# Designing a minibinder against a Bacteroidales DUF4248 domain-containing protein

Target sequence: MYTNVHSANNYQANLSNRSYGFKELAVLYFPNIAPASASIRLKQWIKDDVELLGSLEETNYHLSNRILTPKQRDLITTTFGSPF

Starting 94-residue minibinder: SSPIEMIERRLGQPSIVAALNDEIVDDLADMLFDLLQSPDADAEMRARIERLIDLLRQVAEGDFDLPPEERAEIDREMRRNFRAVLERLRAQAQ

Predicted complex (target, then binder):
């Protein structure tokens, strides 16, 4: 579970409709820690959510992937809420 | 680089923790998460990989500037777990 001051209402203008770096997205969720730590935390959240991980794996996602397609990004943000 | 080569390079450092930075942690974590998803990993191997991931997270959360006592403890634990994972990877390659 996470909390972010900007997560209410999943502000639709918050994320661009494009591919994102995994670390880029992770830093949005965890802006006050080192980027590698943010990346590890987001991977741990994904690994611990069996349904989300399964959905991502259906899109050929692996936890080692450094680039997210818009679909993979949306699966993550739908699950954990907007990082804003 | 292969997981074996990556781990050997870490174990060859005088201090694993002192040699870490954001790029190296990122590369090691990616490799470890990949190994964690492998069907070849048994429960003990998974536990050691998960511990290594947690240790890497602790170093990065400390902004690579942990107190010396903490660094020494993490260093010893990383060596033990990396050696155990390496042994298993070498056995799998046989």
């Amino acid at each position: 579970m996470y909390t972010n001051v900007h997560s209410a209402n999943n502000y639709q203008a918050n994320l661009s409709n494009r591919s994102y770096g995994f670390k880029e997205l992770a830093v949005l969720y965890f802006p006050n820690i080192a980027p590698a730590s943010a990346s590890i935390r987001l991977k741990q959240w994904i690994k611990d959510d069996v349904e989300l991980l399964g959905s991502l794996e259906e899109t050929n996602y692996h936890l080692s992937n450094r680039i997210l397609t818009p679909k993979q990004r949306d699966l993550i943000t739908t699950t954990f809420g907007s990082p804003f | 680089s292969s997981p074996i080569e990556m781990i050997e390079r870490r174990l060859g450092q005088p201090s694993i923790v002192a040699a870490l930075n954001d790029e190296i942690v990122d590369d090691l974590a990616d490799m470890l998460f990949d190994l964690l998803q492998s069907p070849d990993a048994d429960a003990e191997m998974r536990a050691r990989i998960e511990r290594l991931i947690d240790l890497l997270r602790q170093v990065a959360e400390g902004d690579f500037d942990l107190p010396p006592e903490e660094r020494a403890e993490i260093d010893r634990e990383m060596r033990r777990n990396f050696r155990a994972v390496l042994e298993r990877l070498r056995a799998q390659a046989q």

The site on the DUF4248 protein was largely helical and rich in positive charge, with K23, R41, K43, K47 and R66 alongside the nonpolar A36, I40 and L63. The binder met it with helices 2 and 3, forming salt bridges through D22, D26, D27, D30, E50 and E61. All structures and binding outcomes here were computed rather than measured.

Each design was built from, and compared with, the best one so far, called the template.

## 1. F82→Y and R88→S

With F82→Y and R88→S, predicted binding improved relative to the starting design. Both positions lay in binder helix 4, with no steady target contact before or after. Elsewhere, binder D22 gained contact with target P35, and binder Q37 lost its hydrogen bond to target E57. These shifts did not clearly explain the gain. Both changes were carried forward.

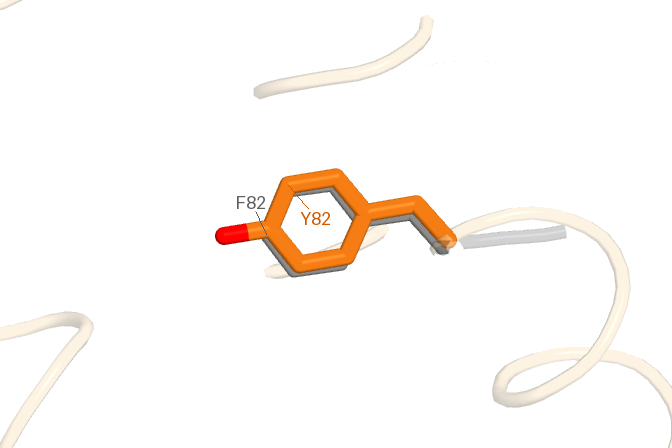
F82→Y, with the old side chain gray and the new one orange; target residues, otherwise blue, are too distant to appear. Dashes in these pictures mark polar contacts in a single prediction; the description keeps to bonds found in a majority of the models.

## 2. F33→L and Q37→Y

The computed outcome of F33→L and Q37→Y was a much less stable complex. In the template's helix 2, F33 lay against target K43 and L63, while binder Q37 touched that leucine and hydrogen-bonded to its backbone. The variant could not be placed reliably. Leucine may have underfilled the ring's space, or tyrosine may have fitted poorly. Neither was kept.

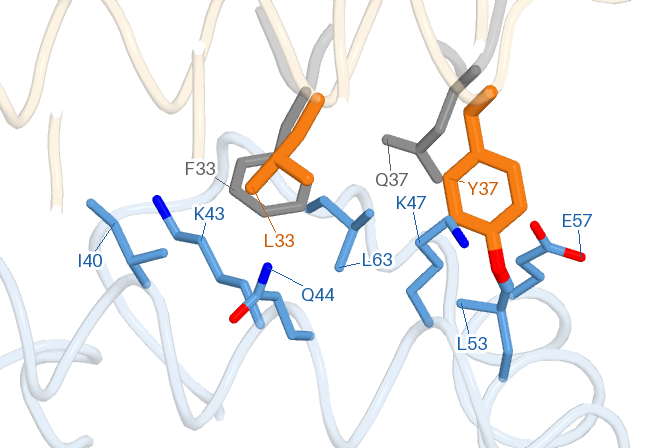
F33→L and Q37→Y with target I40, K43, Q44, K47, L53, E57 and L63.

## 3. D27→A and E50→V

The D27→A and E50→V variant was predicted to bind far worse. Binder D27 in helix 2 had formed a salt bridge with target R66, and binder E50 in helix 3 with target K47. No dependable bound arrangement emerged, plausibly because neither nonpolar replacement could pair with a positive charge. The template stood.

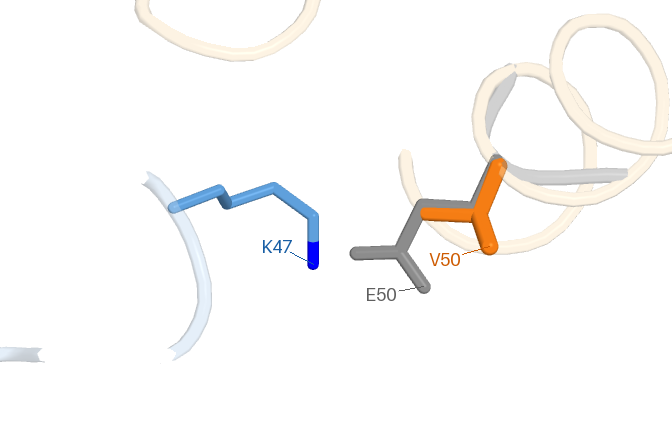
E50→V beside target K47, overlaid on the template's pose.

## 4. E61→M and F64→I

Once E61→M and F64→I were introduced, predicted binding became much weaker. Binder E61 in helix 3 had hydrogen-bonded to target S37 and paired with target R41, whereas the binder's loop residue F64 only grazed target A34. The variant's placement was uncertain. Losing the carboxylate seemed the likelier cause, though neither change was tested alone. Both were dropped.

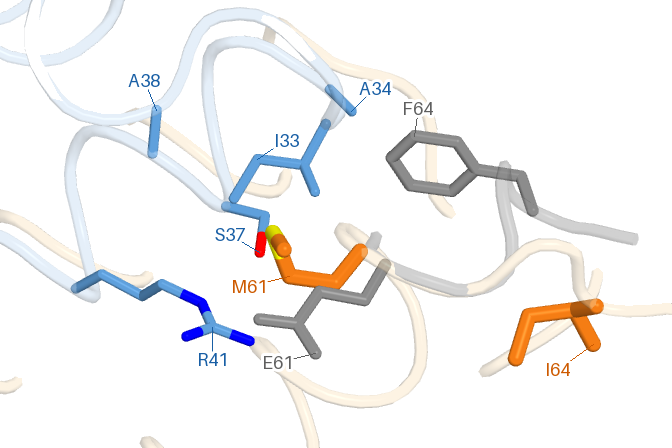
E61→M and F64→I on the template's pose, with target I33, A34, S37, A38 and R41.

## 5. D22→N and F33→Y

In the model, D22→N and F33→Y appeared to leave the binder far worse at binding. Within helix 2, N22 still touched target A36 and hydrogen-bonded to its backbone, but lost the aspartate's salt bridge to target K23 and contact with target P35. Binder Y33 met target K43 and L63 as phenylalanine had. This suggested that the missing charge mattered, without excluding a cost from the added hydroxyl. Neither change was kept.

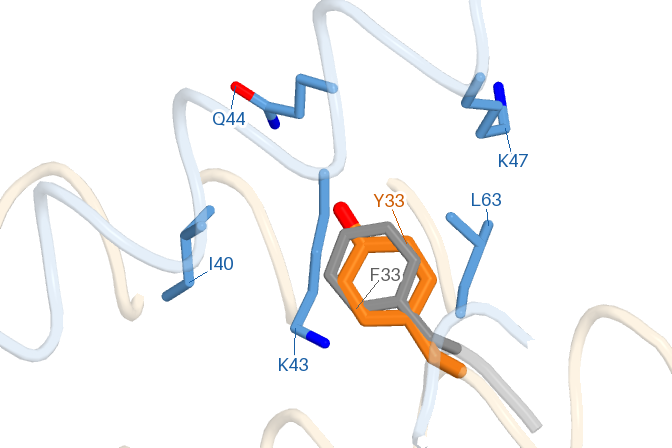
F33→Y among target I40, K43, Q44, K47 and L63.

## 6. D27→E and D34→A

With D27→E and D34→A, predicted binding weakened sharply relative to the template. These helix 2 aspartates had supplied a salt bridge to target R66 and a hydrogen bond to target S64, respectively. The variant had no trustworthy docking position and was set aside. Glutamate kept the charge but may have reached too far, while alanine's side chain could not accept a hydrogen bond.

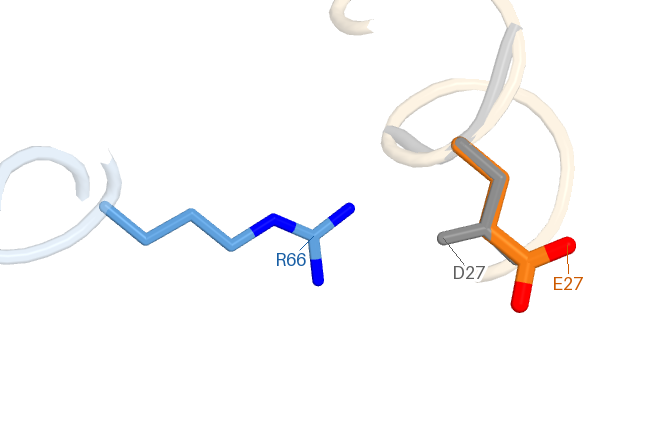
D27→E near target R66, superimposed on the template's pose.

## 7. L36→E

The modelled outcome of L36→E was a strongly destabilized complex. Binder L36 in helix 2 had rested against target K47. An acid beside a lysine might seem favorable, yet the variant could not be positioned with confidence. Possibly this end of the helix, with polar Q37 next door, was left with too little nonpolar surface. The template stayed as it was.

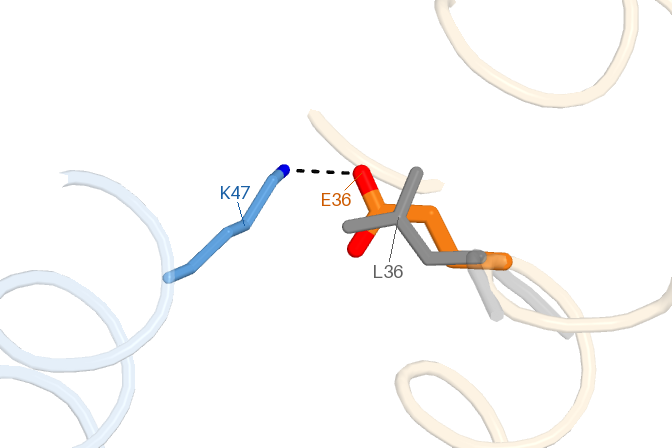
L36→E beside target K47.

## 8. D22→F and F33→Y

The variant carrying D22→F and F33→Y was expected to bind much worse. Binder D22 had engaged target K23, P35 and A36, and binder F33 had covered target K43 and L63. The new contacts could not be assigned reliably. A phenyl ring could replace neither the aspartate's salt bridge nor its hydrogen bond, a plausible cause, although the accompanying tyrosine again prevented a clean attribution. Both changes were discarded.

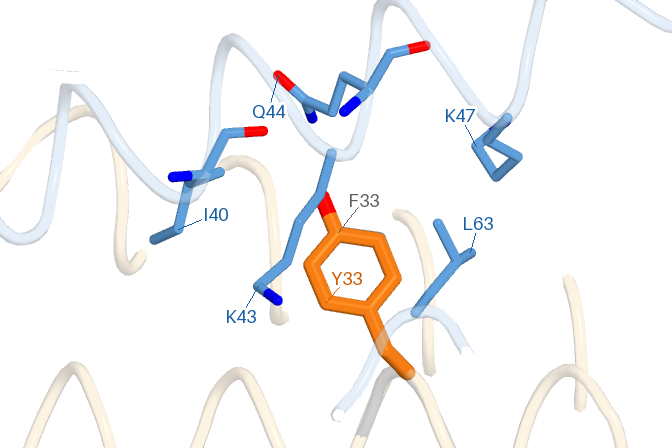
F33→Y on the template's pose, with target I40, K43, Q44, K47 and L63.

## 9. Q37→F

Once Q37→F was introduced, the design became a far tighter predicted binder. This helix 2 position gave up its hydrogen bond to the backbone of target L63, but the ring stayed against that leucine and also reached target K47 and L53. Binder R57 gained a backbone hydrogen bond to target S37. Covering the leucines and the lysine's hydrocarbon stem probably outweighed the lost polar bond. This design became the template.

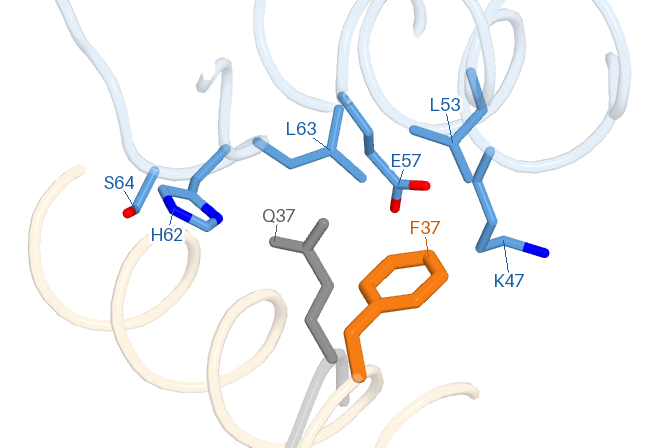
Q37→F with target K47, L53, E57, H62, L63 and S64.

## 10. F37→H

In the model, F37→H appeared to make binding much poorer. Binder F37 had nestled against target K47, L53 and L63, whereas the histidine variant found no convincing fit. Its smaller, more polar ring suggested that this patch needed hydrophobic surface more than aromatic character. The template kept F37.

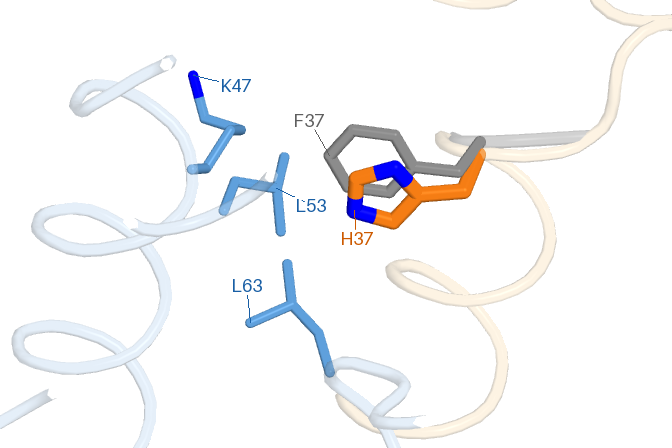
F37→H overlaid on the template's pose, with target K47, L53 and L63.

## 11. A29→S

With A29→S, predicted binding was essentially unchanged relative to the template. Alanine and serine both sat against target I40 from the middle of binder helix 2. Serine was apparently small enough to fit, but its hydroxyl gained no hydrogen bond to the target. A29 was retained.

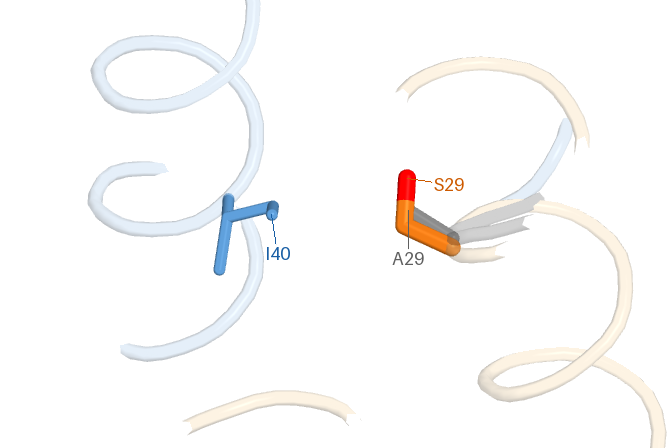
A29→S beside target I40.

## 12. R57→K

The computed outcome of R57→K was a complex of about the same stability. Binder R57 in helix 3 had leaned on target I40 and R41, close to the latter's like charge. Lysine kept the I40 contact and the backbone hydrogen bond to target S37, left R41 and hydrogen-bonded to target Q44. The gains and losses seemed to cancel, and R57 stayed.

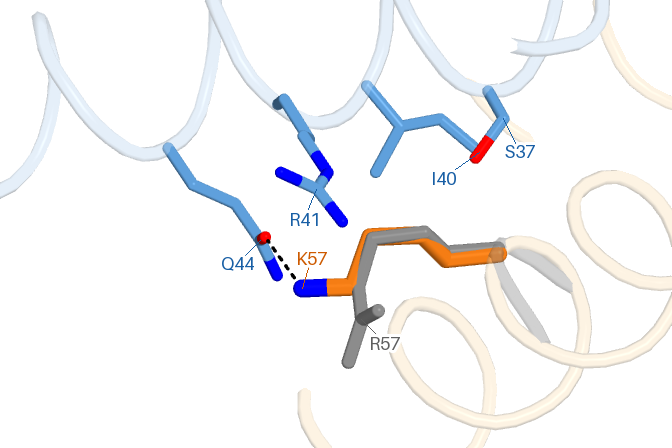
R57→K with target S37, I40, R41 and Q44.

## 13. L36→E and F37→M

The L36→E and F37→M variant was predicted to bind better. Binder E36 preserved leucine's contact with target K47 and added a salt bridge to it. Binder M37 still met target K47 and L63, though no longer L53. Binder F33 gained contact with target Q44 and K47, while binder R57 lost its backbone hydrogen bond to target S37.

L36→E had fared very badly beside Q37 in design 7, so the acid may have needed a hydrophobic neighbor. Neither change was isolated on this template, and both were carried forward.

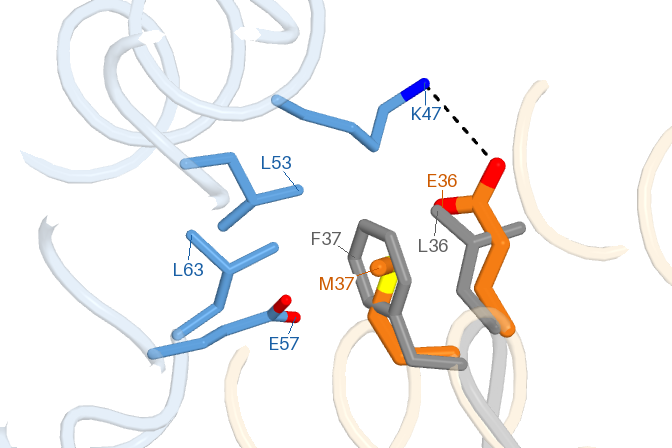
L36→E and F37→M with target K47, L53, E57 and L63.

## 14. D22→N and A60→L

Once D22→N and A60→L were introduced, the design became a much weaker binder in the prediction. Binder N22 merely brushed target A36, losing the hydrogen bond there, the salt bridge to target K23 and contact with target P35. In helix 3, L60 reached target A36 as well as alanine's partner, target S37.

Binder V25, D26 and E61 lost interactions while F33 and D34 gained some. The missing charge, the added bulk or both may have tilted the binder. Neither change was kept.

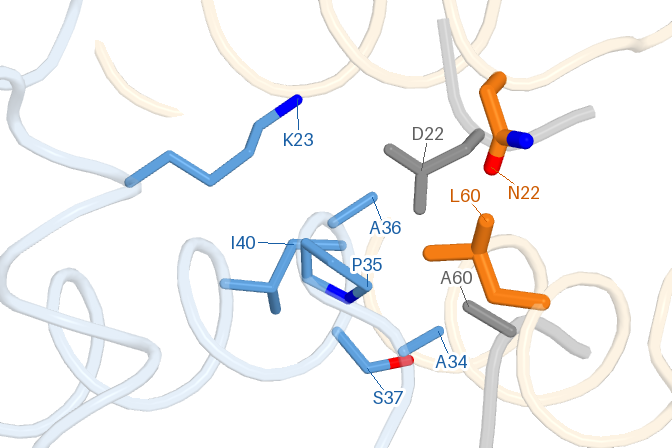
D22→N and A60→L with target K23, A34, P35, A36, S37 and I40.

## 15. D26→A

In the model, D26→A appeared to leave the binder far less able to bind. D26 in helix 2 had lain against target K23 and A36 and formed a salt bridge with the lysine. Alanine hardly reached either. Since no other contact was lost, the aspartate's charge and reach were the likely reason. D26 was retained.

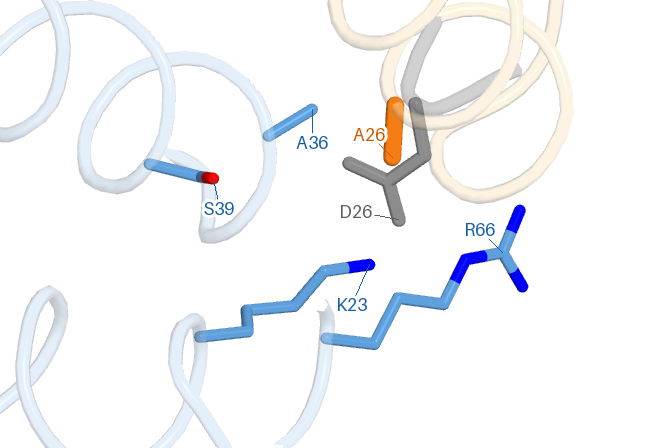
D26→A with target K23, A36, S39 and R66.

## 16. E50→G and D63→Y

With E50→G and D63→Y, predicted binding weakened relative to the template. Binder E50 had paired with target K47, and D63, in a binder loop, had skimmed target A34. Neither replacement held a steady contact. Binder D22 also lost its salt bridge, its hydrogen bond and its contact with target P35, although binder F33 and R57 gained interactions. Lost charge pairing, or glycine loosening helix 3, may have contributed. The template stood.

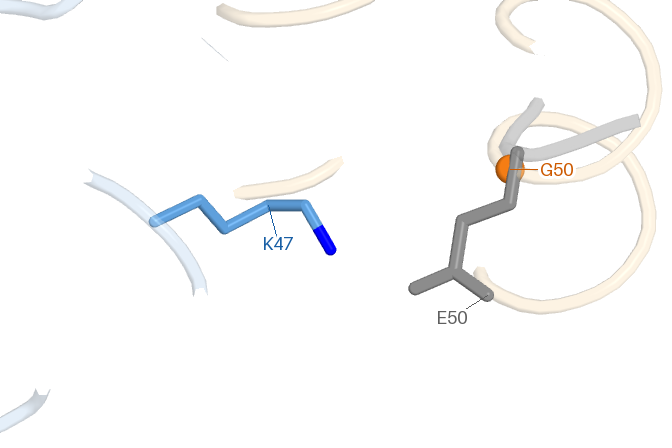
E50→G with target K47.

## 17. E36→K and A60→S

The predicted outcome of E36→K and A60→S was a greatly destabilized complex. Binder E36 had formed a salt bridge with target K47, and binder A60 had sat against target S37. The variant's bound position was unresolved. Repulsion between the lysines was a reasonable explanation, but a cost from serine could not be excluded. Both changes were dropped.

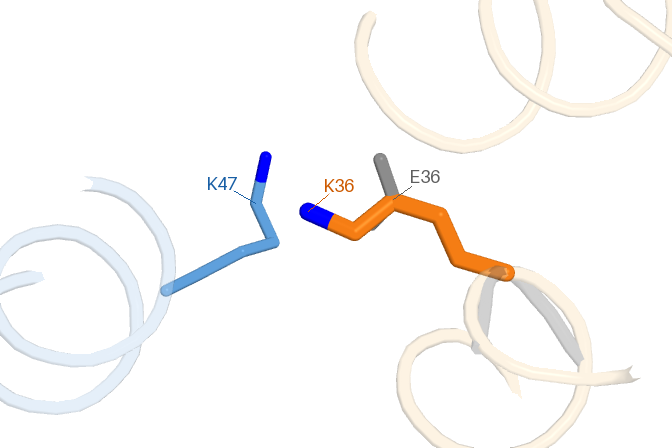
E36→K beside target K47, laid over the template's pose.

## 18. D22→W

The D22→W variant was predicted to bind far worse. Tryptophan lay against target A34 and A36, giving up the salt bridge to target K23, the contact with target P35 and the hydrogen bond to the A36 backbone. Binder V25, D26 and A60 also lost packing, suggesting that the bulky ring disturbed the surrounding fit. The template kept D22.

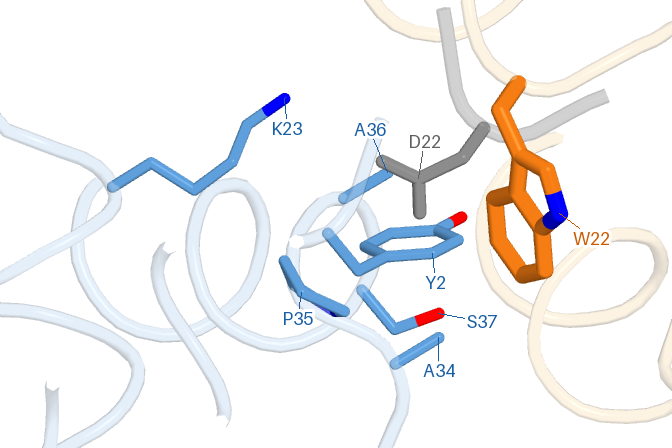
D22→W with target Y2, K23, A34, P35, A36 and S37.

## The final design

Design 13 was the best overall, with a confidently modelled interface and far better predicted binding than the start. It carried L36→E, Q37→M, F82→Y and R88→S.

Final sequence: SSPIEMIERRLGQPSIVAALNDEIVDDLADMLFDLEMSPDADAEMRARIERLIDLLRQVAEGDFDLPPEERAEIDREMRRNYRAVLESLRAQAQ

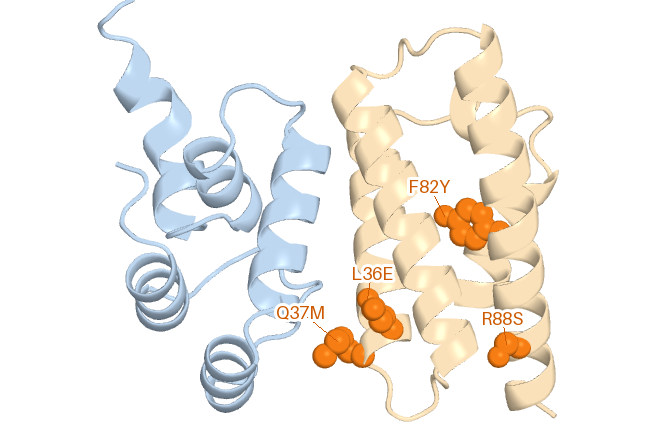
The final complex, with the target pale blue, the binder pale orange and side chains that differ from the start as orange spheres.

## What this target wants from a binder

The predictions favored an acidic face matched to the target's basic residues: binder D22 and D26 for target K23, D27 for target R66, D30 for target K43 and R66, E36 and E50 for target K47, and E61 for target R41. Single changes supported aspartate most directly at 22 and 26. Binder D27, E50, E61 and the hydrogen-bonding D34 were changed only in pairs, and D30 never.

They also favored hydrophobic cover over target K47 and L63, from binder F33 and either methionine or phenylalanine at 37. Glutamate at 36 did well beside methionine and poorly beside glutamine. Near target I40, binder position 29 accepted alanine or serine, and 57 arginine or lysine.

The predictions argued against removing interface acids, putting a bulky ring at 22 or placing a polar side chain at 37. Lysine at 36 and replacements for binder F33 or A60 also looked risky, though that evidence came only from paired changes.